Interviewer: The target is a RING-type domain-containing protein from Bacteroidota: MSQKFVECGQHGKQEMALICTHLAHSVSGDTPLGFHEHDEGDMGRPDAWCDQCNMVLDKAETEDELDEWFTSCDHKIVCVNCWDEVKIQNINTSDE

The starting minibinder is: PFYNRFYIELKYLIIIIIEVKNGIYHVRFIDKNDPSRILLEEYDLSEREMSKYIPFIRKLIRQQ

Computed backbone of the complex, before any changes:
Amino acid sequence: MSQKFVECGQHGKQEMALICTHLAHSVSGDTPLGFHEHDEGDMGRPDAWCDQCNMVLDKAETEDELDEWFTSCDHKIVCVNCWDEVKIQNINTSDE
Amino acid sequence: PFYNRFYIELKYLIIIIIEVKNGIYHVRFIDKNDPSRILLEEYDLSEREMSKYIPFIRKLIRQQ
């Protein structure tokens, strides 16, 4: 049996989610960074990353390159409500 | 800027991550069978240093 949660200062006890640090820092910025997501089924929300991190991921061909991509994103754990706020701010509307 | 506290309870291990200041973390890996036994403890990790632990922690979660 396992339990995974965060005590978020703004939102209280919530499930965890994982985002790249670029997205984590984007909350105070004006320019959307893009938003890509993939659900591994092990967190409260899909993993998310910005366009810049996605371009690096698209180039990865080997297992070592995928590990390097994961490290280069400098991932941050946030609560699922923070994840939702980040998504709203960073959705690239030009694709819709 | 909100300080977060993360609790990850696995089969044999408890992982506690505490954001003590914005972008500064403490982390503990605790033996679940003997909670007085801290297996690993790191203080004052930067956001980048803490990020390097995340792939390892995630692998442990998936191995459950």

Where do they meet?

Designer: The binder's first strand pairs with the target's strand around Gln3 to Glu7. Its helix lies across the target's Leu18, Phe70 and Ile77, near the acidic Asp42, Asp47 and Asp74. All structures and binding effects here are computed, and none has been tested experimentally.

Interviewer: What does Arg28Lys/Glu47Asp do to affinity?

Designer: It leaves predicted affinity about the same, so the start remains our reference, the best design so far. Binder position 28 has no stable contact either way. Glu47 hydrogen-bonds to the target's His25 and forms a salt bridge with its Lys76, while the shorter Asp only grazes them.

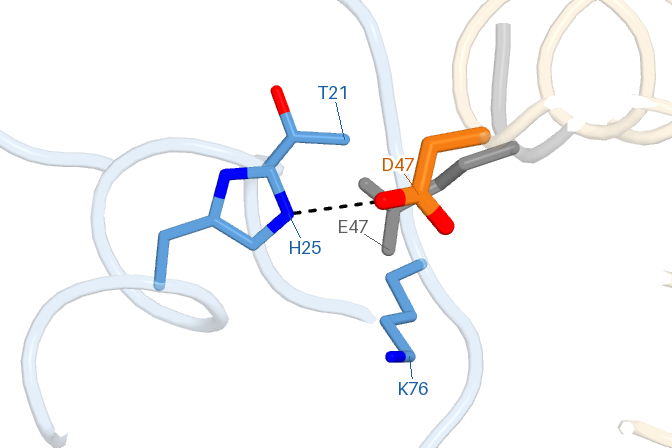
Glu47Asp near the target's Thr21, His25 and Lys76, with the old side chain gray, the new one orange and target residues blue. Here and below, any dashes link polar atoms that lie close in one sampled model; the text counts only contacts that most of the models share.

Interviewer: Up, down or flat: binding after Glu9Arg/Glu47Asp?

Designer: Flat, as modelled. Arg9 loses Glu9's backbone hydrogen bond to the target's Gln3, and Asp47 merely rests against target Lys76. New contacts, including binder Tyr25 against that lysine, may compensate.

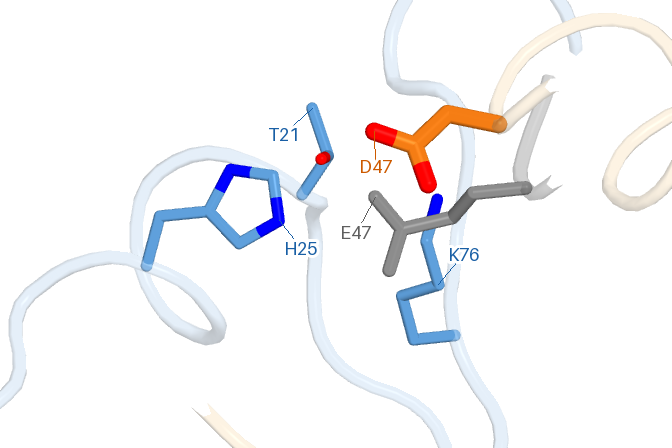
Glu47Asp beside the target's Thr21, His25 and Lys76.

Interviewer: Does Phe2Tyr/Glu47Lys bind more tightly than the reference?

Designer: No, predicted binding is far weaker, with no reliable placement of the binder. Phe2 touches the target's Gly9 in the reference. Lys47 would put a positive charge beside the target's Lys76, a plausible cause, though the tyrosine may contribute.

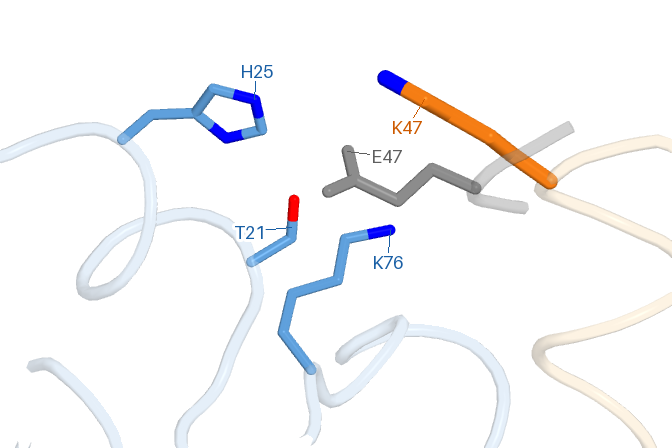
Glu47Lys with the target's Thr21, His25 and Lys76.

Interviewer: How would you characterise the impact of Ser51Asp/Arg62Glu on the bound state?

Designer: It is predicted to be destabilised, and the pose is uncertain. Ser51 sits against the target's Asp74, and Arg62 pairs with its Glu40 and Asp42. Both edits bring negative charge to acidic surfaces, so either could repel.

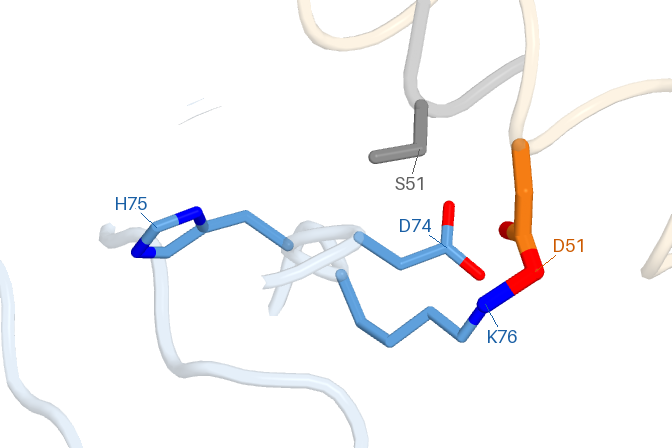
Ser51Asp near the target's Asp74, His75 and Lys76.

Interviewer: Explain what Pro1Gln does to binding.

Designer: It enhances predicted binding and becomes the reference. Neither residue at the binder's tip holds a lasting target contact, so the contacts don't explain the gain.

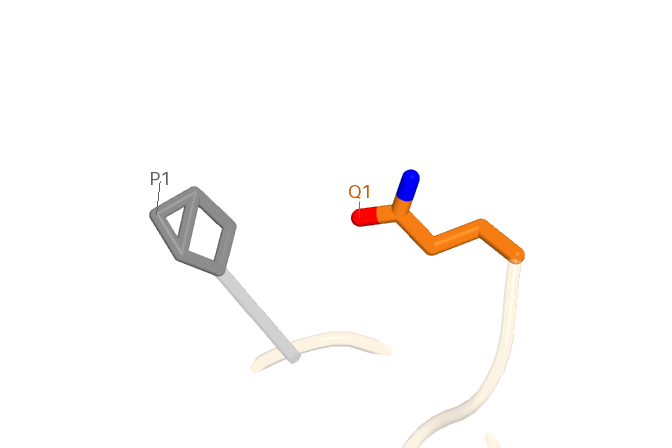
Pro1Gln, with the old binder overlaid on the new pose and no target residue close enough to draw.

Interviewer: What happens to affinity with Ile54Gly?

Designer: Predicted affinity falls sharply, and no dependable pose emerges. Ile54, on the binder's helix, nestles against the target's Leu18, His75 and Ile77. Glycine removes that hydrophobic bulk and may also loosen the helix.

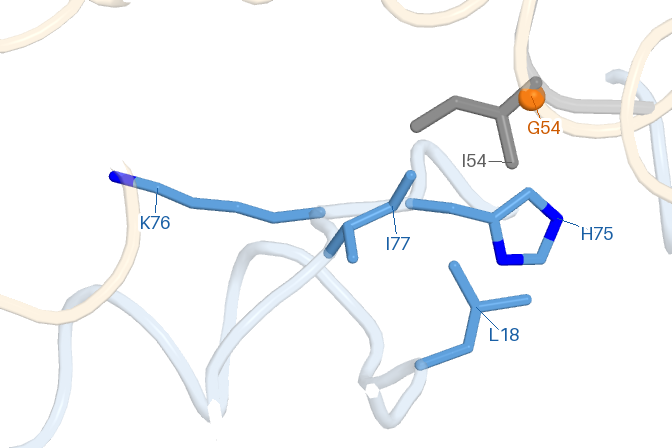
Ile54Gly overlaid on the earlier pose, with the target's Leu18, His75, Lys76 and Ile77.

Interviewer: Is binding up, down or flat after Val20Asp/Ser51His?

Designer: Up in the prediction, and both edits carry forward. Binder position 20 stays off the interface. His51, like serine, touches the target's Asp74 and hydrogen-bonds to its His75 backbone. Elsewhere, binder Tyr3 gains a backbone bond with target Gly9, and binder Phe2 reaches target Lys76. Neither edit can be credited alone.

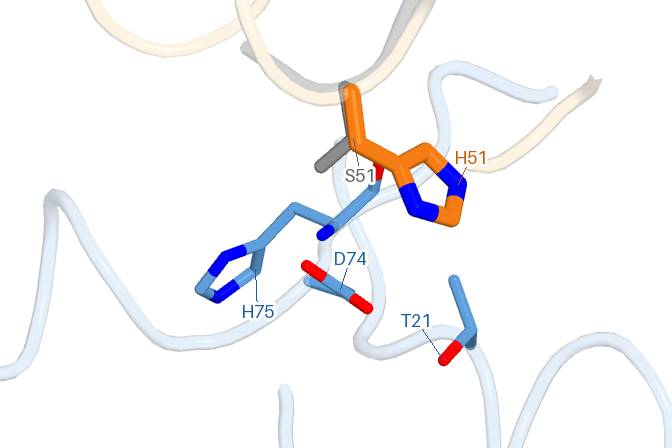
Ser51His beside the target's Thr21, Asp74 and His75.

Interviewer: Does His51Asn/Arg62Trp bind more tightly than that reference?

Designer: Yes, it is predicted to, and it takes over. Asn51 preserves histidine's contacts. Position 62 trades contact with the target's Asp42 for its Phe70, which binder Lys59 now also meets. Covering that aromatic ring may help, but the edits aren't separated.

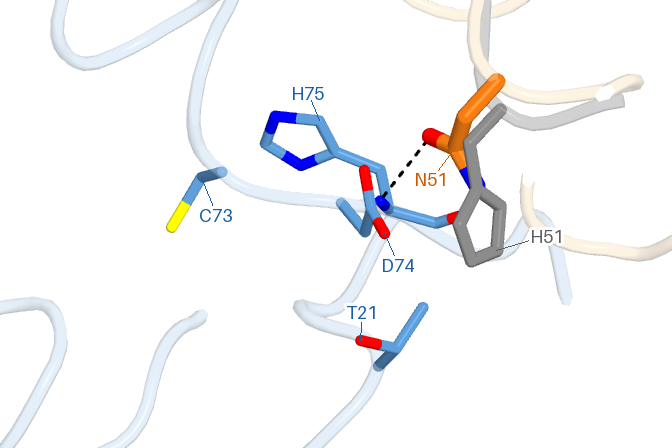
His51Asn with the target's Thr21, Cys73, Asp74 and His75.

Interviewer: How does Arg5Phe/Arg58Gln affect the bound state?

Designer: It destabilises the modelled complex. Phe5 keeps the backbone bond to the target's Glu7 and adds contact with target Phe5. Arg58 forms salt bridges with the target's Asp42 and Asp47 and lies along its Leu18, Met43 and Phe70. Neutral Gln keeps only Leu18 and a hydrogen bond to Asp47, making it the likelier cause.

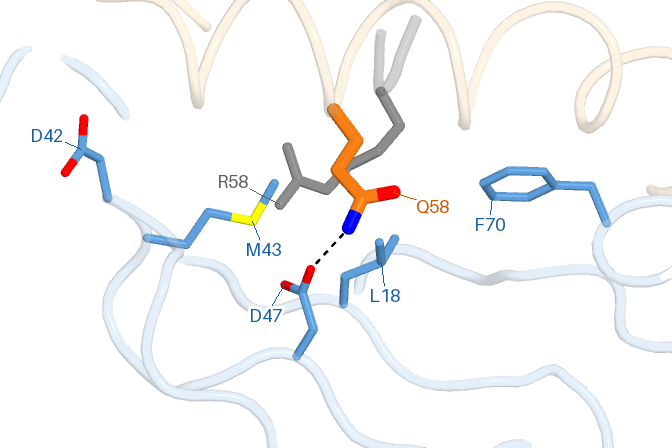
Arg58Gln among the target's Leu18, Asp42, Met43, Asp47 and Phe70.

Interviewer: Explain the effect of Leu10Gln/Glu19Ala.

Designer: It severely impairs predicted binding, leaving the pose unresolved. Leu10 only brushes the target's Ser2 and Lys4, whereas Glu19, on the binder's second strand, pairs with target Lys76. Alanine cannot make that salt bridge, though losing leucine could also disturb the fold.

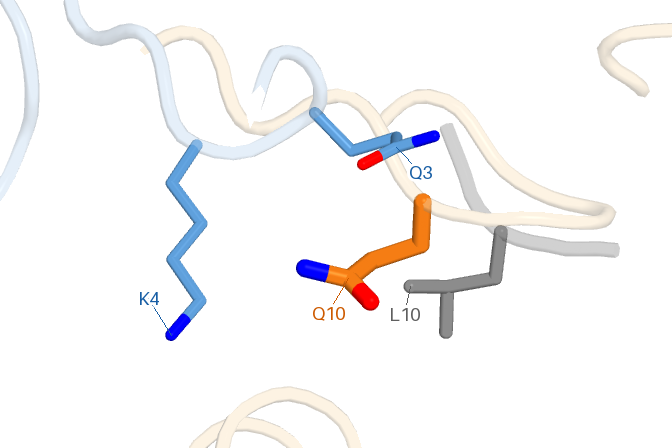
Leu10Gln near the target's Gln3 and Lys4.

Interviewer: What does Glu47Asp/Trp62Arg do to affinity?

Designer: Predicted affinity hardly moves, and the reference stands. Position 47 exchanges the target's Thr21 and His25 for a salt bridge with its Lys76. Position 62 exchanges target Phe70 for a salt bridge with target Glu40. Tryptophan therefore seems replaceable, at least in this pairing.

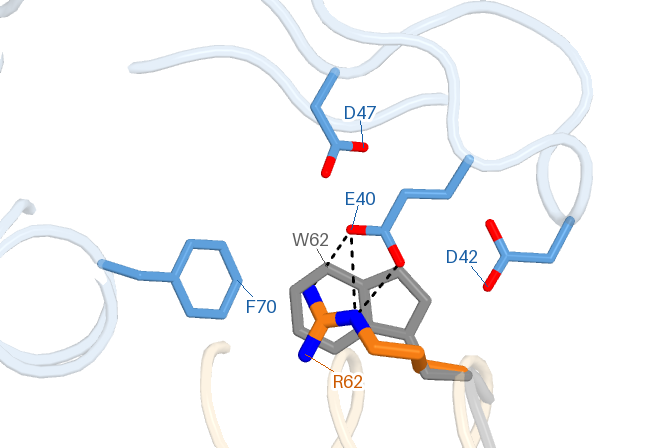
Trp62Arg with the target's Glu40, Asp42, Asp47 and Phe70.

Interviewer: Up, down or flat after Glu19Pro/Ile61Val?

Designer: Far down in the prediction, without a trustworthy pose. Proline removes the salt bridge to the target's Lys76 and suits a strand poorly. Valine shortens a side chain touching the target's Lys4 and Met43. Glu19 is again a suspect, but never changes alone.

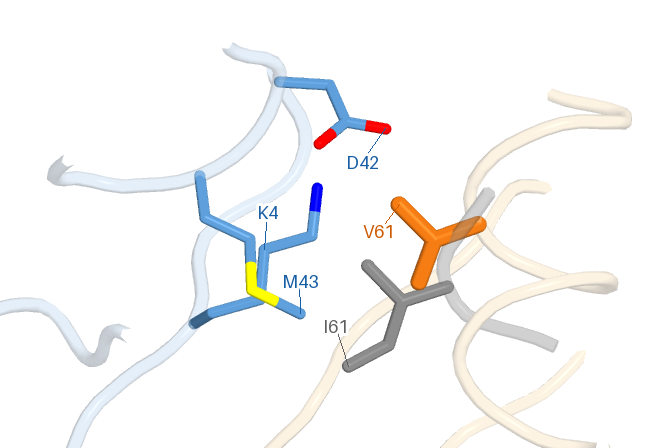
Ile61Val near the target's Lys4, Asp42 and Met43.

Interviewer: Is Tyr3Phe/Ile17Thr a tighter binder than the reference?

Designer: No, it is expected to be much weaker, and its placement is uncertain. Tyr3 bonds to the target's Gly9 through its backbone, which Phe could also do, and Ile17 only skims target Ile77. The contacts explain little, though polar threonine might weaken the binder's core.

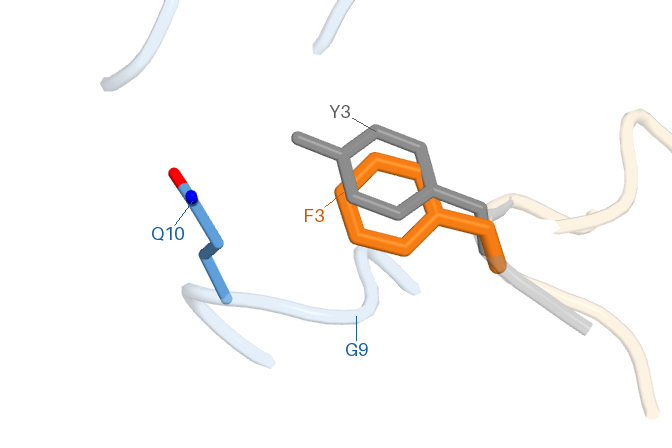
Tyr3Phe overlaid on the earlier pose, beside the target's Gly9 and Gln10.

Interviewer: How would you describe the bound state after Phe6Val/Glu9Asp?

Designer: It is stabilised in the model, giving a new reference. The binder's Val6 gives up the target's Met16 but retains target Val6 and Ile77. Asp9 keeps the pairing with target Gln3 and adds a hydrogen bond from its backbone to target Ser2. Binder Asn4 now bonds to the target's Ile77 backbone, and Phe2 replaces Tyr3 in pairing with target Gly9. Together, the smaller side chains may let the strand seat better.

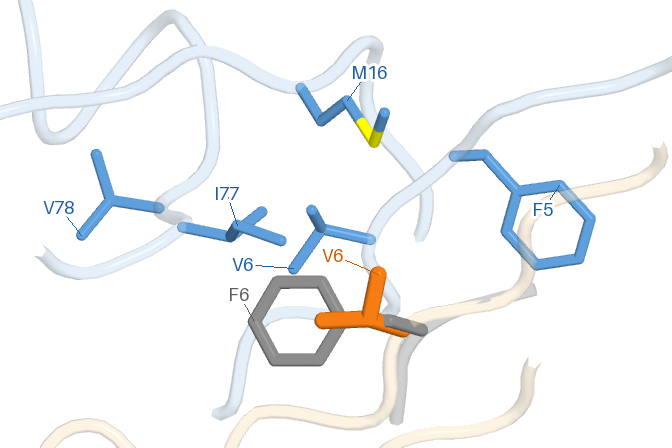
Phe6Val against the target's Phe5, Val6, Met16, Ile77 and Val78.

Interviewer: Explain what Ile8Tyr does.

Designer: It greatly impairs predicted binding. Tyrosine still touches the target's Lys4 and Met16, but the binder's Asp9, Ile54 and Ile61 lose their respective contacts with target Ser2, His75 and Lys4. The larger ring probably crowds its neighbours out of place.

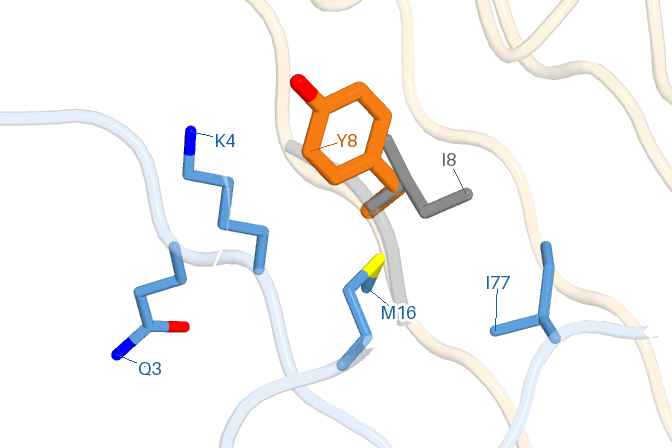
Ile8Tyr with the target's Gln3, Lys4, Met16 and Ile77.

Interviewer: And what does Arg5Met/Ile61Lys do to affinity?

Designer: It reduces predicted affinity greatly. Met5 keeps the backbone bond to the target's Glu7. Lys61 leaves the target's Lys4 and Met43 for its Met16, Arg45 backbone and Asp47. Despite a new salt bridge to Asp47, the binder's Phe2, Asn4 and Val6 each lose contact, suggesting a shifted fit. Either edit could be responsible.

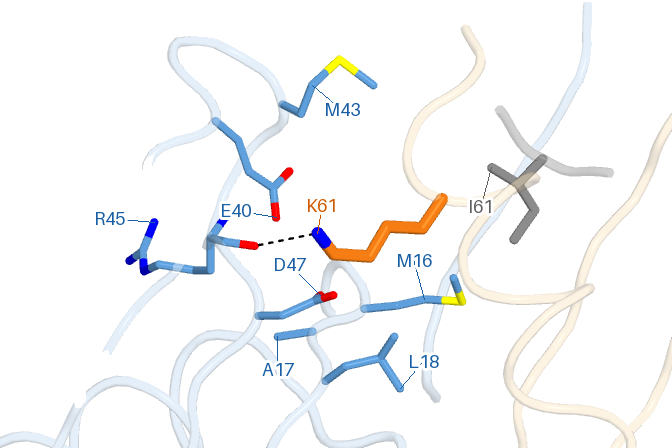
Ile61Lys, with the old binder overlaid on the new pose, near the target's Met16, Met43, Arg45 and Asp47.

Interviewer: Which design is best overall?

Designer: The one carrying Pro1Gln/Phe6Val/Glu9Asp/Val20Asp/Ser51Asn/Arg62Trp. It is predicted to bind far better than the start, with a confidently modelled interface.

Its sequence is: QFYNRVYIDLKYLIIIIIEDKNGIYHVRFIDKNDPSRILLEEYDLSEREMNKYIPFIRKLIWQQ

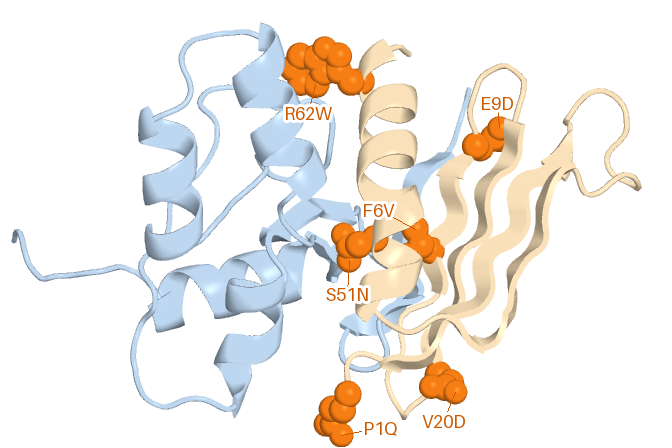
The final complex, with the target pale blue, the binder pale orange and side chains that differ from the start as orange spheres.

Interviewer: What does this target want from a binder?

Designer: The predictions favor backbone pairing through binder positions 5, 7 and 9, with compact hydrophobic side chains at 6 and 8. On the helix, they favor Ile54 against the target's Ile77, and Ile61 against its Lys4 and Met43.

With less certainty, since those edits came in pairs, they favor Arg58 facing the target's Asp42 and Asp47, Glu19 facing its Lys76, an acid at 47 and a neutral hydrogen-bonding residue at 51. Position 62 accepts Trp or Arg.

They argue against glycine at 54 and tyrosine at 8. More tentatively, they disfavor lysine at 47 or 61, acids at 51 and 62, and giving up the charges at 19 and 58.